How does a binder cover exposed aromatic rings while also satisfying the charged and polar groups between them? That is the problem posed by this site on a DUF3127 domain-containing protein from Bacteroidota, a surface built largely of strands and loops.

Target: MSCELTGKLIEKLQPVSGESKNGKWEKQEFIIETNDQYPKKICISLWNDKVSILGNYAVGDKVKISVNVASREYNGRWFTDVTAWRIEKEADEGMNLPPVDDLPPDEMSGEDDLPF

Starting minibinder: NNGFKFTQQQQIDLIDAMKIMVTQRFQKRINRLQDRGASEAAIEAANERFDRDWDNMFDDADRIIAAVEAQ

Predicted structure:
């Protein structure tokens, strides 16, 4: 199941690597902390080429992570993975709004233009 | 005295090896789609395929284990 998680990057764990029959692999886990009344820490995995993307982010960055969450019981043991496939920096509001053709100024009704 | 049986740790090791391969396949597919600027629908389909592959690997592990233990 795919979903989006938002939080502050609080820790990058040490990468691990190995070799499978299909070649070398690399995995790096990282921890985000949600921005809720009761913050939660979530451990998320990046694999192979995606590991290098984490280098573009620093501890303290606000990030939006697109993840796949999968869980299954097998012989009385639960296997759960949270696998990131996209990371986006969530900078301060307005820092990097994409310029698109369908954003006319008088019709833009974003979070900043809430109904009164 | 039973014949050959997978220990619990050997079952876990098989599952972990299969997870690596299934996840590598998903990441490769996502990388291709992102590099090509594929639609959100194509990304969603890749995620749905990963969900099926992930579930199937447990069933495949069962089949492998059962076949080996039956000998």
């Amino acid at each position: 199941m795919s979903c989006e998680l938002t939080g502050k990057l609080i820790e990058k764990l040490q990468p691990v690597s190995g070799e499978s029959k299909n070649g070398k692999w690399e995995k790096q886990e990282f921890i985000i902390e949600t921005n809720d009344q009761y913050p939660k820490k979530i451990c998320i995995s990046l694999w192979n080429d995606k590991v290098s993307i984490l280098g573009n982010y620093a501890v303290g960055d606000k990030v939006k992570i697109s993840v796949n969450v999968a869980s299954r019981e097998y012989n009385g043991r639960w296997f759960t993975d949270v696998t990131a496939w996209r990371i986006e920096k969530e900078a301060d509001e307005g820092m990097n709004l994409p310029p698109v053709d369908d954003l006319p100024p008088d019709e833009m009704s974003g979070e900043d233009d809430l109904p009164f | 005295n039973n014949g050959f049986k997978f220990t619990q740790q050997q079952q876990i090791d098989l599952i972990d090896a299969m997870k690596i391969m299934v996840t590598q396949r998903f990441q490769k597919r996502i990388n291709r789609l992102q590099d090509r600027g594929a639609s959100e629908a194509a990304i969603e389909a890749a995620n749905e395929r990963f969900d099926r592959d992930w579930d199937n690997m447990f069933d495949d592990a069962d089949r492998i284990i059962a076949a080996v233990e039956a000998q």

Structures and outcomes alike are computed, with each ranking drawn from a predicted interface rather than an experiment. The binder meets the target with two helices. Every round makes replacements in the parent sequence, the best binder so far, and they carry forward only if the variant outranks it.

## Round 1: I20->T

Problem: Can a smaller, more polar residue serve here on helix 1?

Solution: I20->T ranks far worse. Isoleucine lies against target W25 and W47, whereas the variant cannot be placed reliably. Those rings probably need a hydrophobic partner.

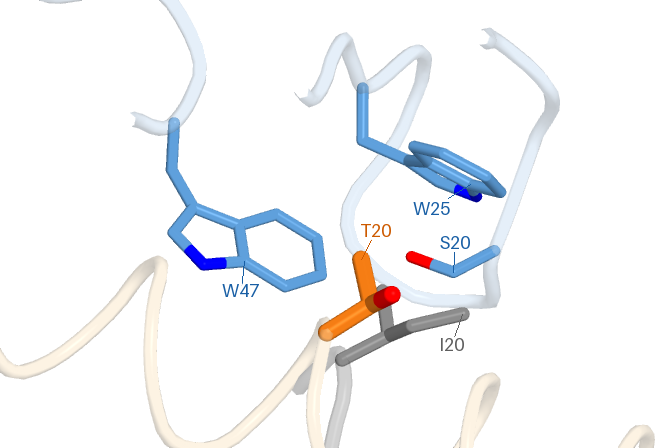
I20->T, with the old side chain gray, the new one orange, and target S20, W25 and W47 blue. Here and below, any dashes link polar atoms that lie close in one sampled model; the description keeps to bonds found in a majority of the models.

## Round 2: T23->I

Problem: What about the opposite swap, one turn along?

Solution: T23->I ranks better and joins the parent sequence. Both residues touch target W47, but trading a hydroxyl for hydrocarbon likely suits the ring. Binder F26 also gains contact with target N68.

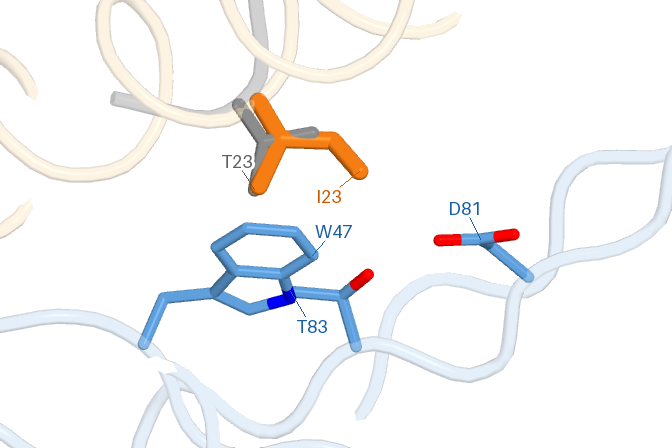
T23->I beside target W47, D81 and T83.

## Round 3: I12->F

Problem: How does a ring fare early in helix 1?

Solution: I12->F ranks far better and is kept. Phenylalanine retains target R77 and F79 and reaches Y74 and N75, apparently filling out an aromatic cluster. Binder Q8 adds a hydrogen bond to the target's N75 backbone.

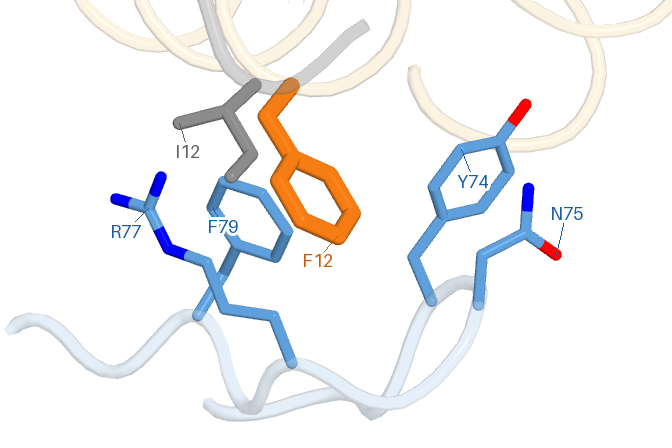
I12->F among target Y74, N75, R77 and F79.

## Round 4: W54->Y

Problem: Can tyrosine stand in for tryptophan on helix 2?

Solution: W54->Y ranks about level, so tryptophan stays. Both touch target A70, S71 and D81. Tyrosine trades packing against target F79 for hydrogen bonds to its backbone and to D81, while binder F50 loses target A70. Gains and losses may cancel.

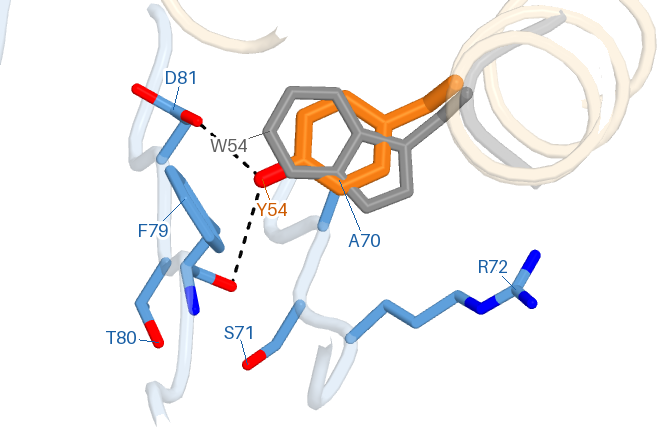
W54->Y with target A70, S71, F79 and D81.

## Round 5: F26->H

Problem: Does this helix 1 position suit a polar ring?

Solution: With F26->H, the design ranks worse. Packing against target N68, T83 and W85 gives way to a hydrogen bond with N68, probably poor compensation. Binder K19 also loses its salt bridge to target D81.

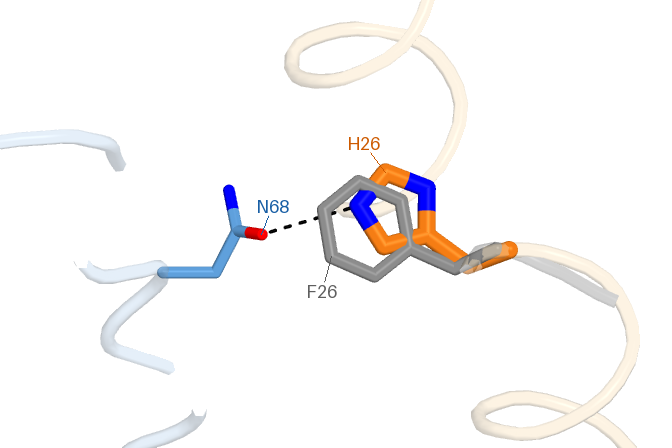
F26->H near target N68, with the old binder overlaid on the new pose.

## Round 6: I15->Y

Problem: What does another ring do, one turn from binder F12?

Solution: I15->Y ranks far worse. Isoleucine nestles against target Y74 and F79, and tyrosine leaves no dependable model of the complex. Either its bulk or its hydroxyl could be responsible.

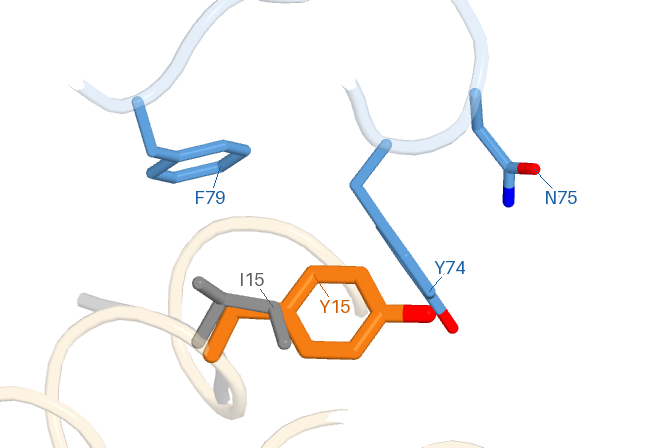
I15->Y overlaid on the earlier pose, beside target Y74, N75 and F79.

## Round 7: I15->W

Problem: How does tryptophan compare there?

Solution: I15->W also ranks far worse. Again the binder's placement is uncertain. Together, these variants suggest that the space against target Y74 and F79 is too tight for large rings.

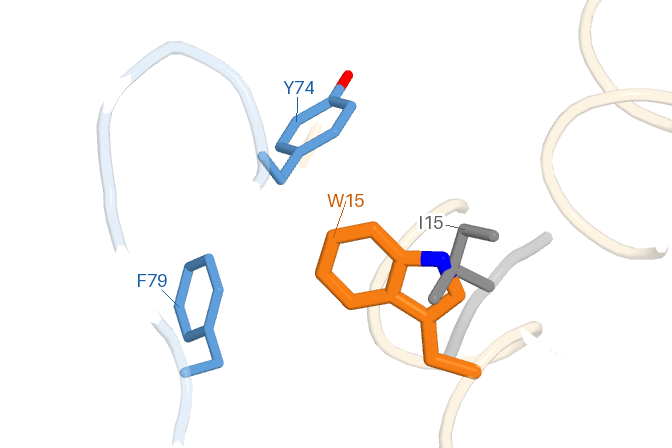
I15->W with target Y74 and F79.

## Round 8: D51->Y

Problem: What if an acid on helix 2 becomes aromatic?

Solution: The D51->Y variant ranks far worse. Aspartate hydrogen-bonds to target N68 and the M1 backbone. Tyrosine keeps those links and adds contacts, including target V69 and A70. However, binder K19, F26 and N47 lose interactions, so its bulk may unsettle the wider interface.

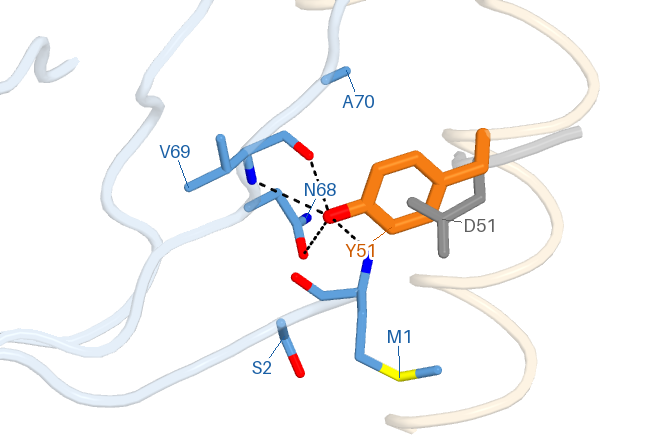
D51->Y beside target M1, N68, V69 and A70.

## Round 9: D51->Y + D55->W

Problem: What happens with a second ring one turn away?

Solution: D51->Y + D55->W ranks worse than the parent sequence. Binder W55 keeps the backbone hydrogen bond to target R72 and leans against that residue. Binder Y51 touches only target A70, and losing aspartate's hydrogen bonds may contribute to the drop.

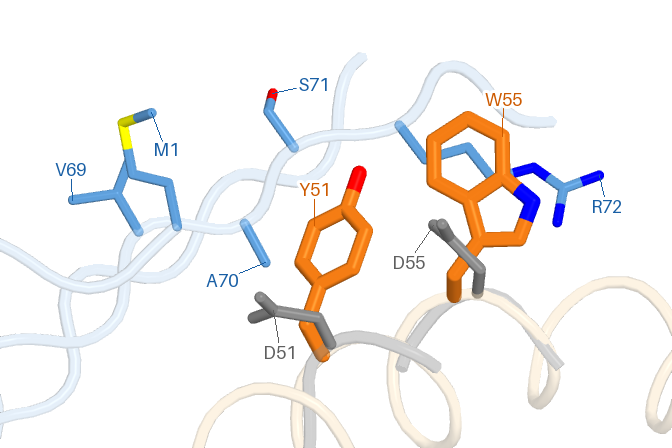
D51->Y + D55->W near target M1, A70 and R72, with the old binder overlaid on the new pose.

## Round 10: F26->R

Problem: Does a positive charge belong near target D81?

Solution: F26->R ranks far worse. Arginine forms a salt bridge with target D81 and a hydrogen bond with T83, but gives up W85. Histidine lost that contact too, suggesting that phenylalanine's fit against the tryptophan matters.

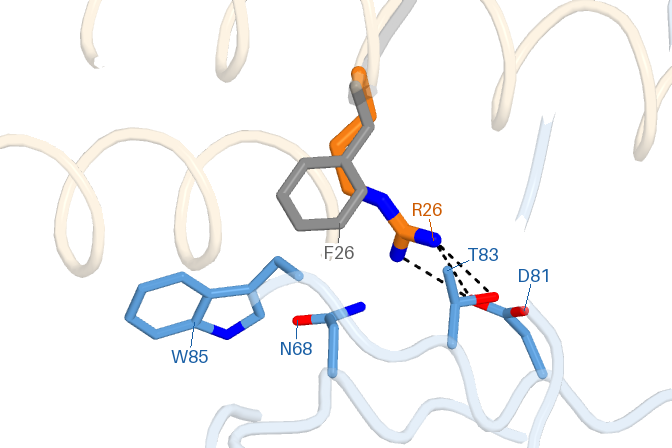
F26->R among target N68, D81, T83 and W85.

## Round 11: I30->Q

Problem: Can an amide on helix 1 cover target W85?

Solution: I30->Q leaves the design ranking far worse. Both side chains touch the ring, but burying an amide probably costs more. Binder K19 also loses its salt bridge, and binder N47 its hydrogen bond to target N68.

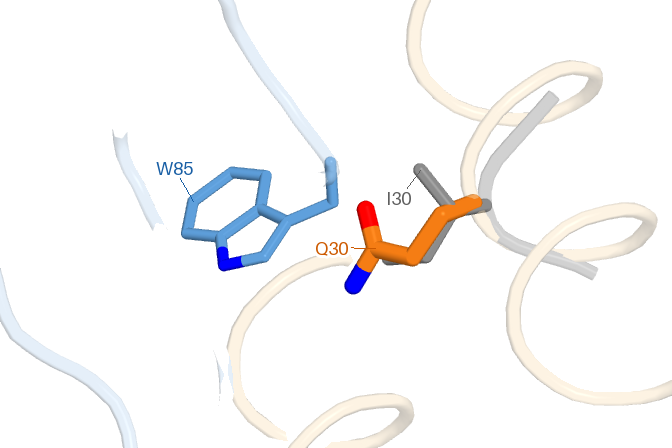
I30->Q at target W85, with the old binder overlaid on the new pose.

## Round 12: D51->F

Problem: How does a ring without a hydroxyl fare here?

Solution: D51->F ranks worse. Phenylalanine rests against target M1, N68 and A70 but cannot make aspartate's hydrogen bonds. Since tyrosine kept them in round 8 and still fell, small size probably matters too.

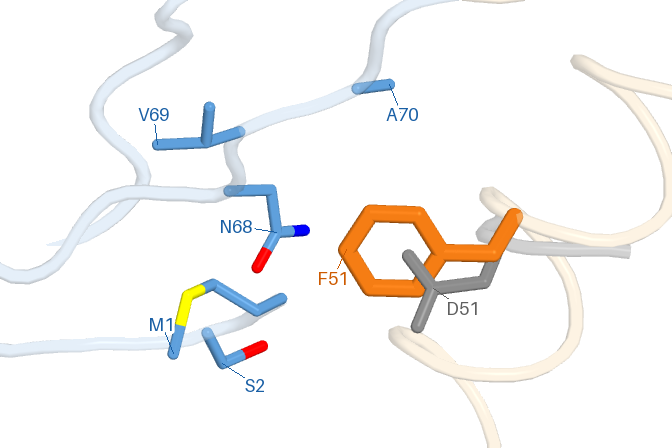
D51->F beside target M1, N68 and A70.

## Round 13: Q24->S

Problem: Does side-chain length matter where helix 1 meets the target's loops?

Solution: Q24->S barely changes the ranking and is not kept. Hydrogen bonds to target S20 and the K24 backbone are exchanged for a bond to N48, seemingly an even trade.

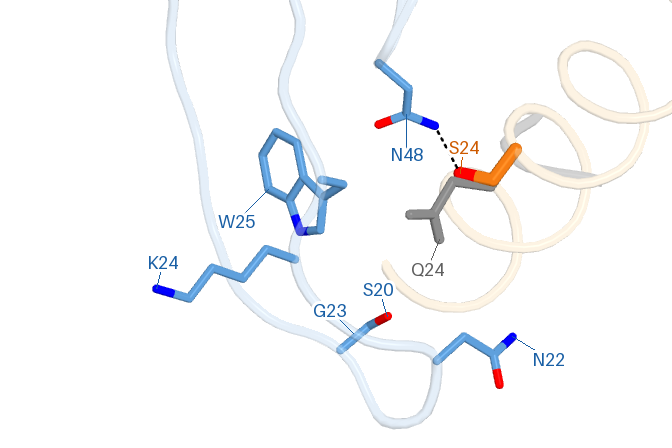
Q24->S with target S20, K24 and N48.

## Round 14: Q27->M + W54->Y

Problem: What comes of changing both helices together?

Solution: Q27->M + W54->Y ranks better, and both carry forward. Methionine keeps target W47 and adds T83, giving up contact with K50 and a hydrogen bond to the A84 backbone. Tyrosine again bonds to target D81 and the F79 backbone. It was neutral alone, so the gain may reflect methionine's hydrophobic fit or the combination.

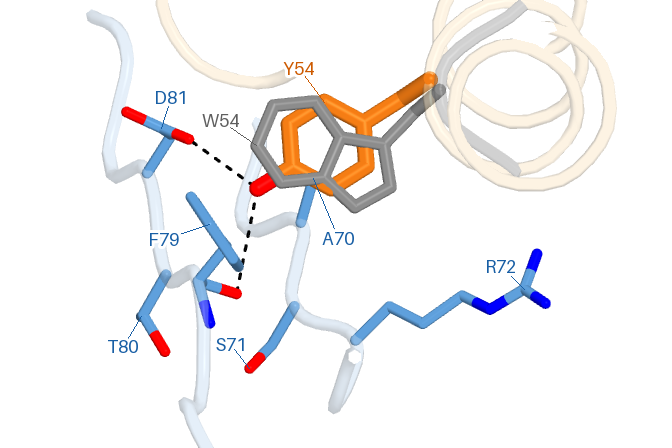
W54->Y beside target A70, S71, F79 and D81.

## Round 15: F12->Y + D55->E

Problem: What do an added hydroxyl and a longer acid change?

Solution: F12->Y + D55->E ranks about the same, and neither is kept. Tyrosine gains a hydrogen bond to the target's N75 backbone but loses target Y74. Glutamate preserves aspartate's salt bridge and backbone bond to target R72.

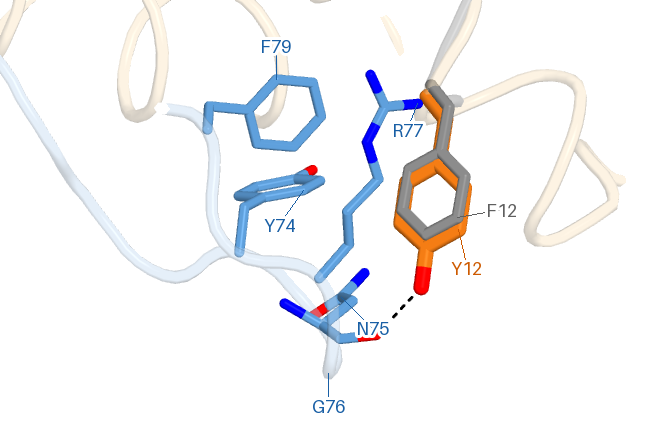
F12->Y among target Y74, N75, R77 and F79.

## Round 16: Q24->L + Q34->E

Problem: How do a hydrocarbon and an acid compare with two amides on helix 1?

Solution: Q24->L + Q34->E roughly ties, leaving the parent sequence in place. Leucine drops glutamine's hydrogen bonds, keeps target W25 and adds W47. Glutamate swaps hydrogen bonds to target K50 and the W85 backbone for a K50 salt bridge. These trades may balance.

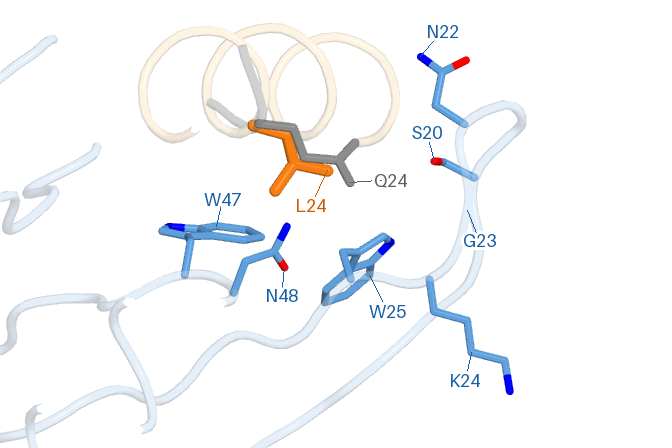
Q24->L near target S20, K24, W25 and W47.

## What this target wants

The best design comes from round 14. It carries I12->F + T23->I + Q27->M + W54->Y and ranks far better than the start.

Final sequence: NNGFKFTQQQQFDLIDAMKIMVIQRFMKRINRLQDRGASEAAIEAANERFDRDYDNMFDDADRIIAAVEAQ

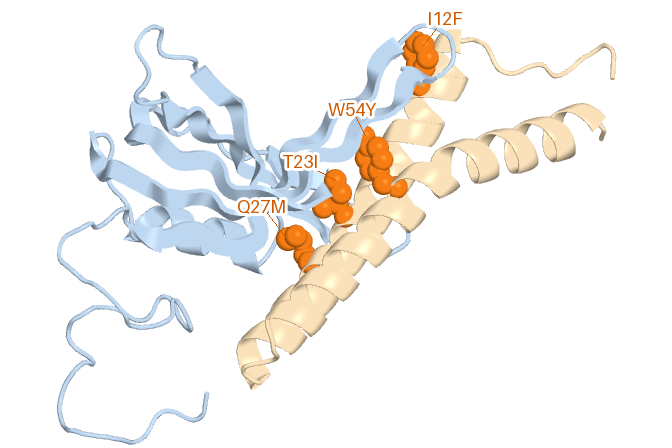
The final complex, with the target pale blue, the binder pale orange, and side chains that differ from the start as orange spheres.

The predictions favor a hydrophobic stripe along helix 1, matched to the target's rings. Binder F12 and the compact I15 cover target Y74 and F79. Binder I20, I23 and M27 gather around target W47, while binder F26 and I30 meet target W85.

On helix 2, they favor the small, polar D51 facing target M1 and N68. Binder Y54, adopted alongside M27, hydrogen-bonds to a target strand, and binder D55 and D59 pair with target R72. Binder position 24 appears tolerant.

For predicted binding, avoid polar replacements at binder positions 20, 26 and 30, and large rings at 15 and 51, even when they offer new contacts.